We start with a nanobody of 118 residues, set against a DUF2283 domain-containing protein from Methanosarcinales.

Here is the target: MRIKVDLESDALYFRISEDPIEESEEISKGLILDYDAKGKVIGIEILDVKGKFKIEDLTGLKLELPTIAKAEA

And here is the starting design: QVQLVESGGGLVQPGGSLRLSCVASGFTFSRTSDNWFRQAPGKEREFVAGVDSVFDTTYYADSVKGRFTVSRDDAKNTVYLQMNSLKPEDTGVYYCKRHIYGRILILWGQGTQVTVSS

Backbone model:
């Protein structure tokens, strides 16, 4: 998964998989879901990031992984 | 009005090469996810290759890896698909598709025919 904070466009992007984006839907104001051809969510776009978050809260990331490390060895 | 226009298709012998272009007219967006798809007669449209300008990544269907290369030229507002070592199974209509980040806007081109035949 890739995550990008783009302060120039005032957006936060998540790319969950690299499958092609087939459709997009704004499910609420400033929240866009991107779907693959099977209807799975593969991207999330959050607009108006400066209005929704304290930017300081976006500079750190703690990824708490479940037991997926067993599958990858 | 915003359009994608594909070009560069044609008839080529097996083992040959073609370079497809997808030109976006009427605007410039720097944050896009651009994809090439193809559809052979009687088959479903399938993903071929993609390039993402936000994450600076490229990705390919397994059937074209090592043979096809996708790229962007932002100065010309164009996405390319370089197709090498073409096979008859690569025959079909090739479409470019553009998702524009931050908008509910997905654009398709009209398609360009690629025929690989001896």
């Amino acid at each position: 998964m890739r995550i990008k904070v783009d302060l120039e466009s005032d957006a936060l992007y998540f790319r969950i998989s690299e499958d092609p984006i087939e459709e997009s839907e704004e499910i609420s104001k400033g929240l866009i879901l991107d779907y693959d051809a099977k209807g799975k969510v593969i991207g999330i776009e959050i607009l108006d990031v400066k209005g929704k978050f304290k930017i300081e809260d976006l500079t750190g990331l703690k990824l708490e992984l479940p037991t997926i490390a067993k599958a990858e060895a | 009005q915003v359009q994608l226009v594909e070009s560069g298709g044609g008839l080529v012998q097996p083992g040959g090469s073609l370079r497809l272009s997808c030109v976006a007219s009427g605007f410039t967006f720097s944050r896009t996810s651009d994809n090439w798809f193809r559809q052979a007669p009687g088959k479903e449209r399938e993903f071929v290759a993609g390039v993402d300008s936000v994450f600076d990544t490229t990705y390919y269907a397994d059937s074209v890896k090592g043979r096809f290369t996708v790229s962007r030229d932002d100065a010309k507002n164009t996405v390319y698909l370089q197709m090498n070592s073409l096979k008859p199974e690569d025959t079909g209509v090739y479409y470019c598709k553009r998702h524009i980040y931050g908008r509910i806007l997905i654009l398709w081109g009209q398609g360009t025919q690629v025929t690989v035949s001896s």

Every structure and outcome you will meet is a prediction, with no binding experiment behind it. Residues are numbered sequentially along each chain, not by an antibody scheme.

The nanobody sits mostly on the target's strands. Its CDR2 lays V54 and F55 against target K4 and Y13, while CDR3 runs along target I21 to E26 and reaches E45. From CDR1, R31 pairs with target D6 and E8, and the framework's F37 and F47 cover target P20. We compare each substitution with the best design so far, which I call the reference.

## Trial 1: Y59→F

As a variant of the starting design, Y59→F in CDR2 is a stronger predicted binder. The ring still rests on target E18, but the hydrogen bond to target R15 goes with the hydroxyl. That bond seems dispensable, though the contacts don't explain the gain. We keep F59.

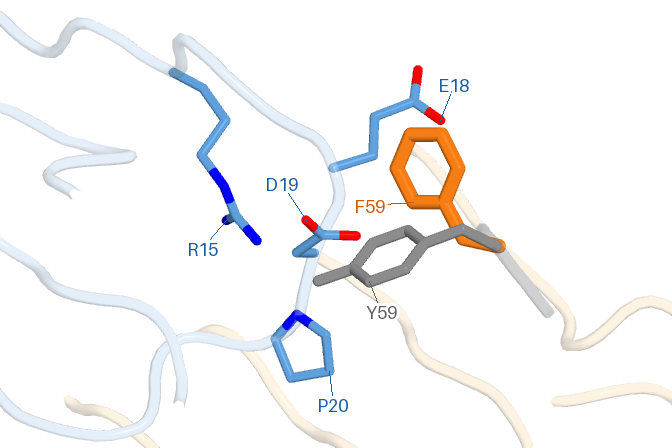
Y59→F, with the old side chain gray, the new one orange, and target R15, E18, D19 and P20 blue. Only one of the repeated predictions is pictured each time, with dashes for its possible hydrogen bonds; the text counts only contacts that most of the models share.

## Trial 2: F55→I

Were the binder to take on F55→I in CDR2, the predicted result would be a large loss of binding. Isoleucine gains a backbone hydrogen bond to target R2 and touches E18, but gives up target I3, K4 and Y13. A short, branched side chain probably cannot span the surface that a flat ring covers.

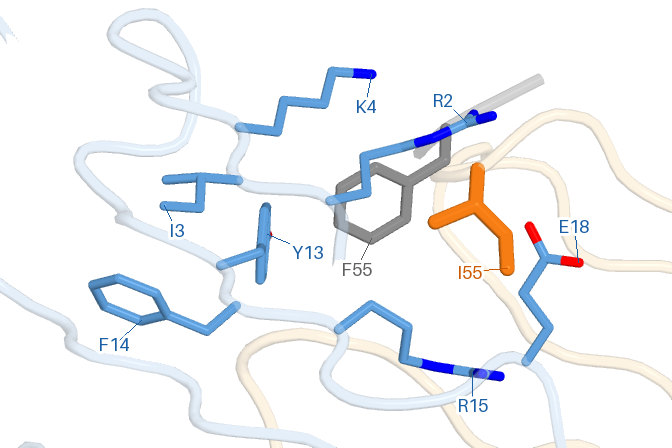
F55→I beside target R2, I3, K4, Y13, R15 and E18.

## Trial 3: F55→Y

As a result of F55→Y, computed affinity is lost. Tyrosine keeps most of the ring's contacts and hydrogen-bonds to the backbone of target R15, but leaves target I3. Accommodating the hydroxyl may shift the ring. F55 stays.

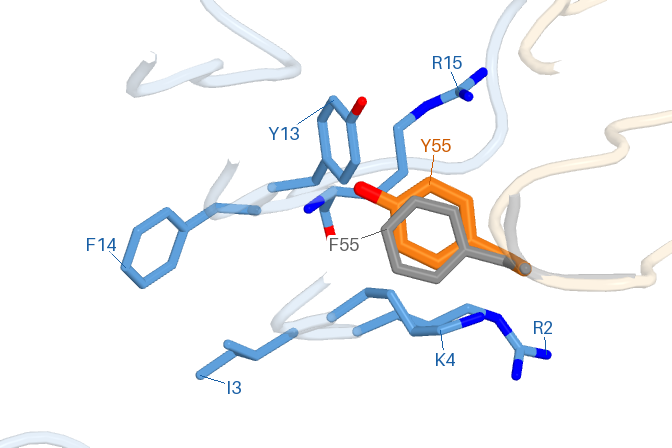
F55→Y among target R2, I3, K4, Y13 and R15.

## Trial 4: G102→Q

For the binder carrying G102→Q in CDR3, the modelled association is favored over the reference. Glycine offers only a backbone hydrogen bond to target E45. Glutamine preserves it, adds hydrogen bonds to target S9 and Y13, and leans on L47. Elsewhere, binder R45 gains a salt bridge to target E22. A slender, flexible amide seems to reach polar partners that were going unused, and we keep Q102.

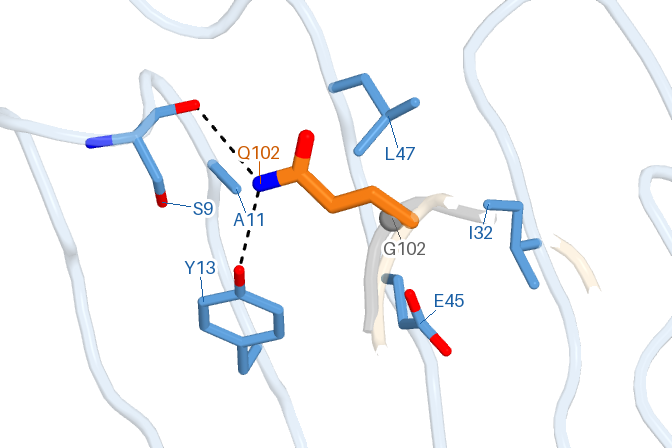
G102→Q with target S9, Y13, E45 and L47.

## Trial 5: I104→L

The CDR3 variant I104→L is predicted to bind about as well as the reference. Both isomers lie across target S24, E25, E26 and I32, so the position of the branch appears to matter little. I104 stays.

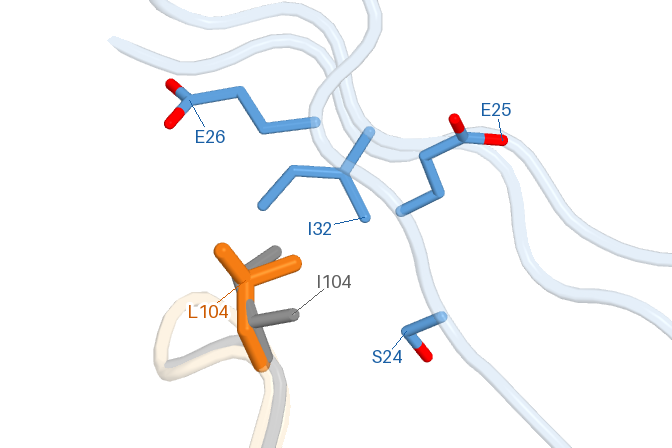
I104→L beside target S24, E25, E26 and I32.

## Trial 6: Q102→F

Were the binder to adopt Q102→F, we would expect a large loss of binding. Phenylalanine cannot make glutamine's side-chain hydrogen bonds to target S9 and Y13. That may be the cause, but the modelled complex is too uncertain for us to read new contacts from it.

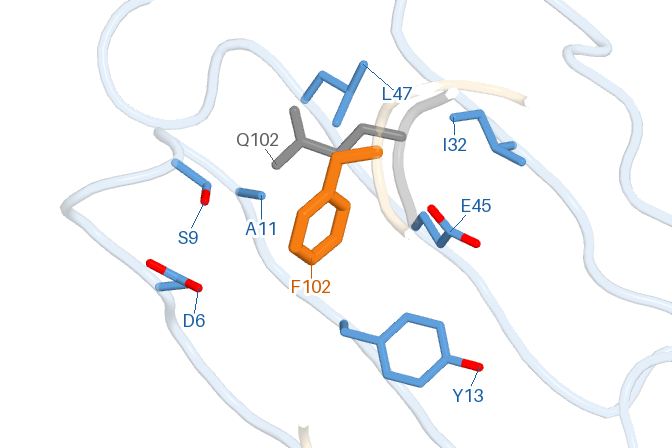
Q102→F with target S9, Y13, E45 and L47.

## Trial 7: N35→D

With N35→D in CDR1, predicted affinity is essentially neither gained nor lost. Either side chain touches target P20, which offers a negative charge no partner. We stay with N35.

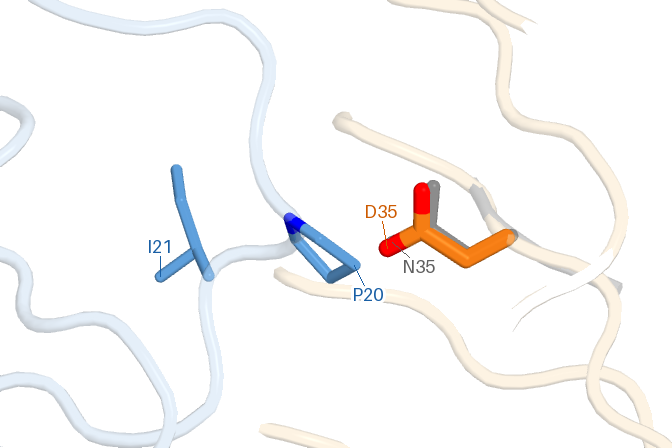
N35→D near target P20 and I21.

## Trial 8: T57→V

For the binder carrying T57→V in CDR2, the computed association is about on par with the reference. Valine has nearly threonine's shape and meets target R2 just as threonine does, suggesting that the hydroxyl contributes little. T57 remains.

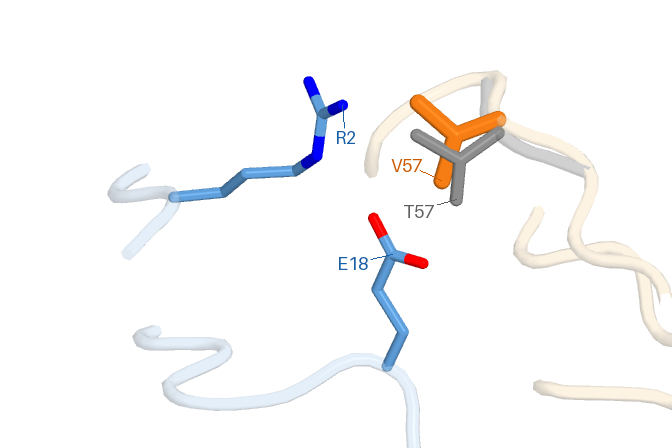
T57→V near target R2 and E18.

## Trial 9: Y101→L

As a variant of the reference, Y101→L in CDR3 is a weaker predicted binder. Leucine still contacts target Y13 and E45, but cannot make the hydrogen bond that tyrosine forms with target R15 in the reference. Nearby, binder H99 trades its bond to target E45 for one to S24. This polar patch probably needs tyrosine's reach and hydroxyl, so Y101 stays.

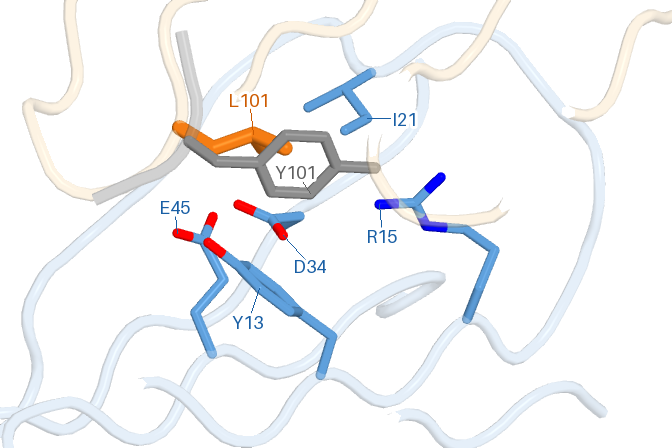
Y101→L among target Y13, R15, I21 and E45.

## Trial 10: H99→Y

Were the binder to take on H99→Y in CDR3, the predicted result would be improved binding. Histidine touches target I21 and hydrogen-bonds to E45. Tyrosine retains those contacts and also bonds to target S24 and D34. The longer side chain plausibly carries its hydroxyl into this cluster of oxygens while the ring covers I21. Y99 joins the reference.

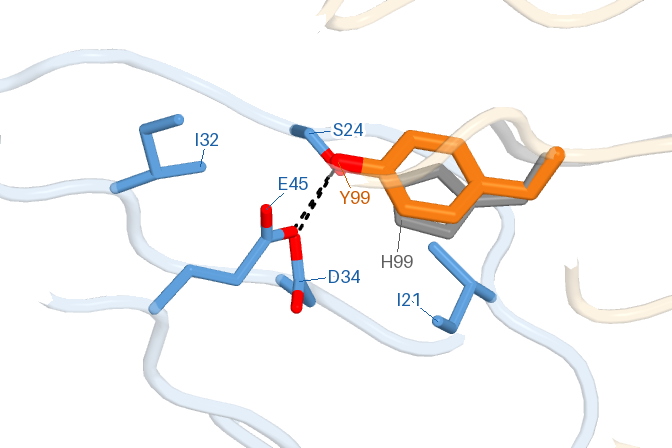
H99→Y with target I21, S24, D34 and E45.

## Trial 11: S33→E

As a result of S33→E in CDR1, computed affinity hardly moves. Serine only grazes target R15 and I21, whereas glutamate forms a salt bridge with the former and hydrogen-bonds to the latter's backbone. The cost of stripping water from the carboxylate may cancel these gains. We retain S33.

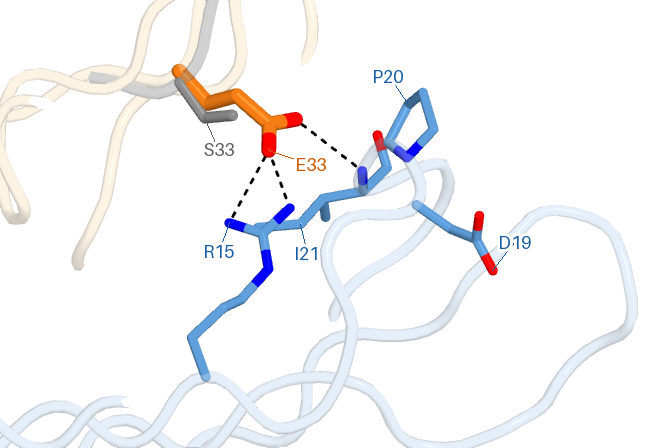
S33→E beside target R15, D19, P20 and I21.

## Trial 12: Q102→Y

With Q102→Y, the modelled association is strongly disfavored relative to the reference. Tyrosine keeps the backbone bond to target E45 and finds a new partner in target D6, but the hydrogen bonds to target S9 and Y13 disappear. Since phenylalanine also fares badly, I infer that a rigid ring suits this site poorly, with or without a hydroxyl.

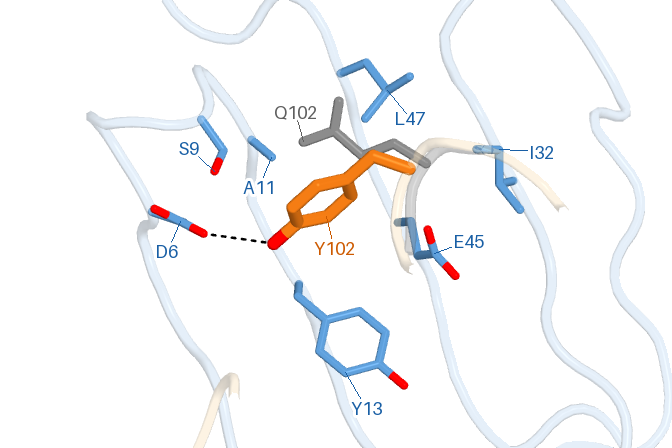
Q102→Y among target D6, S9, A11, Y13 and E45.

## Trial 13: Y99→W

The Y99→W variant is a weaker predicted binder than the reference. Tryptophan still hydrogen-bonds to target S24, but merely touches D34 and E45. A larger ring apparently cannot replace a hydroxyl that bonds to those acids.

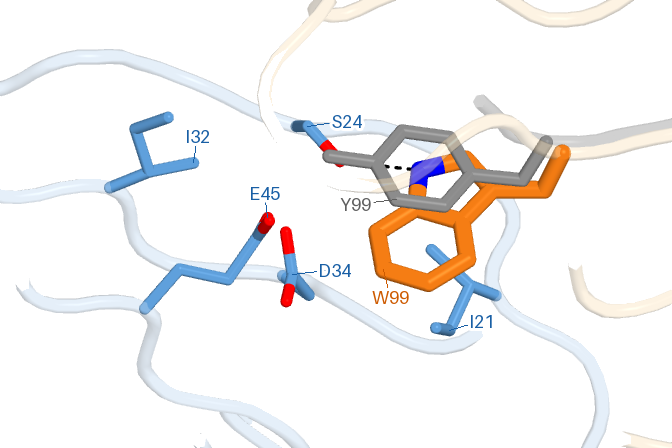
Y99→W with target I21, S24, D34 and E45.

## Trial 14: F59→D

Were the binder to adopt F59→D, we would expect little change in binding. The ring's contact with target E18 dwindles to a light brush, and an acid now sits near an acid. The contacts don't explain why aspartate matches phenylalanine when tyrosine falls short. F59 stays.

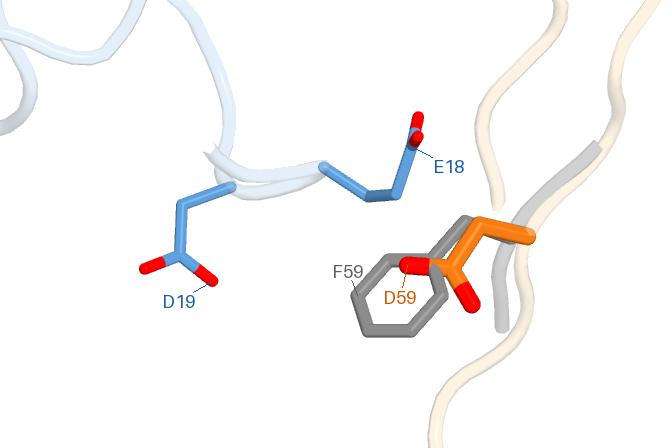
F59→D near target E18 and D19.

## Trial 15: V54→F

As a result of V54→F in CDR2, much predicted affinity is lost. Phenylalanine preserves valine's contacts with target K4 and Y13 and adds D6. However, binder F55 leaves target I3, and binder N35 and F37 leave target P20. The extra bulk may tilt the nanobody out of its seat.

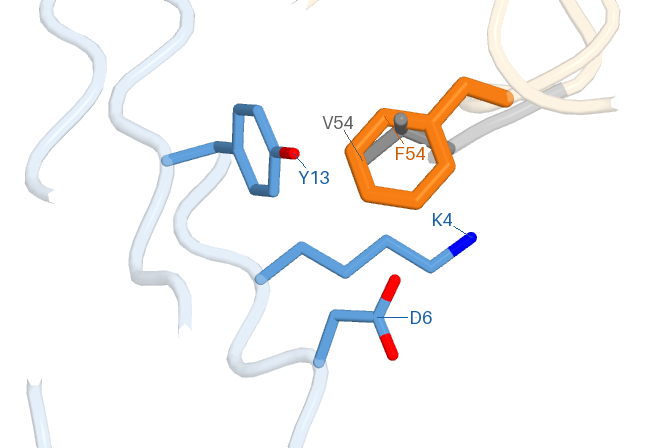
V54→F beside target K4, D6 and Y13.

## Trial 16: T32→V

For the binder carrying T32→V in CDR1, the computed association is roughly level with the reference. Neither residue makes lasting contact with the target, which probably accounts for the indifference. T32 remains.

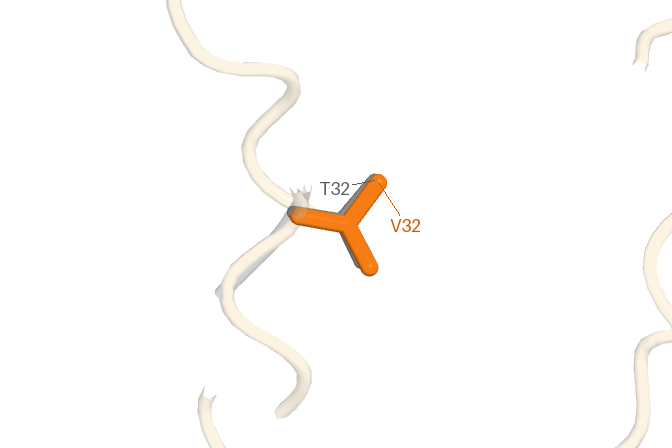
T32→V, with no target residue near enough to draw.

## Trial 17: V54→Y

As a variant of the reference, V54→Y is a far weaker predicted binder. Tyrosine adds a hydrogen bond to target D6, yet binder R31 loses its salt bridge to target E8. Again, binder F55 leaves target I3 and binder N35 leaves target P20. The echo of phenylalanine suggests that size is the problem.

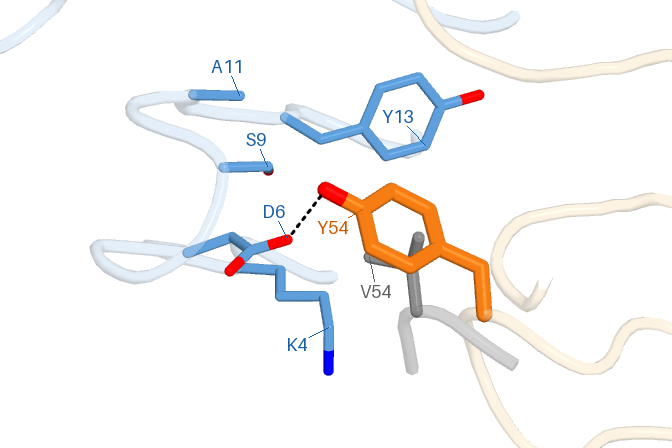
V54→Y among target K4, D6, S9 and Y13.

## Trial 18: Y99→G

Were the binder to take on Y99→G, the predicted result would be a large loss of binding. Glycine holds none of tyrosine's contacts with target I21, S24, D34 and E45. It probably leaves a gap, and may loosen CDR3 too. Y99 stays.

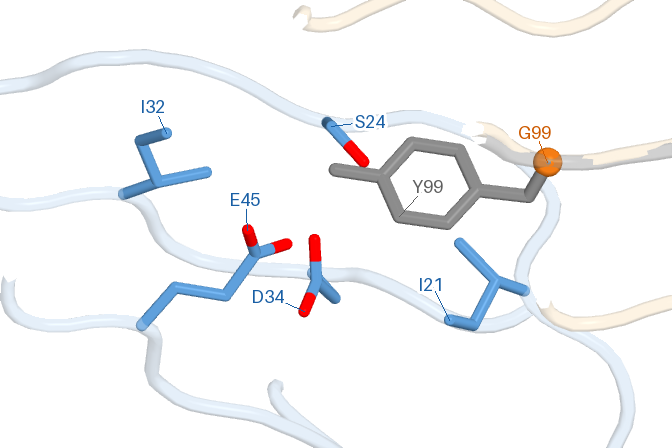
Y99→G with target I21, S24, D34 and E45.

## What this target wants

Our best design carries Y59→F + G102→Q + H99→Y. Its interface is confidently modelled, and it is predicted to bind far better than the starting design.

Here is its sequence: QVQLVESGGGLVQPGGSLRLSCVASGFTFSRTSDNWFRQAPGKEREFVAGVDSVFDTTFYADSVKGRFTVSRDDAKNTVYLQMNSLKPEDTGVYYCKRYIYQRILILWGQGTQVTVSS

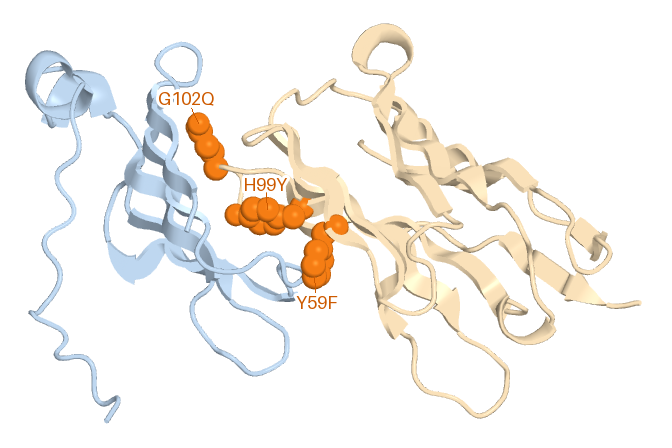
The final complex, with the target pale blue, the binder pale orange and the substituted side chains as orange spheres.

So what should you take away? In CDR3, the predictions favor side chains that both cover the target and hydrogen-bond to it: tyrosine at 99 for target S24, D34 and E45, tyrosine at 101 for target R15, and glutamine at 102 for target S9 and Y13. In CDR2, they favor a close nonpolar fit, with compact valine at 54 and phenylalanine at 55. At 59, phenylalanine beats tyrosine, though aspartate does about as well. The substitutions tried at binder positions 32, 33, 35, 57 and 104 make little difference.

The predictions argue against aromatic rings at binder positions 54 and 102, isoleucine or tyrosine at 55, leucine at 101, and tryptophan or glycine at 99. A new hydrogen bond or salt bridge is not enough on its own. This target appears to reward a polar group when the side chain carrying it also fits the space.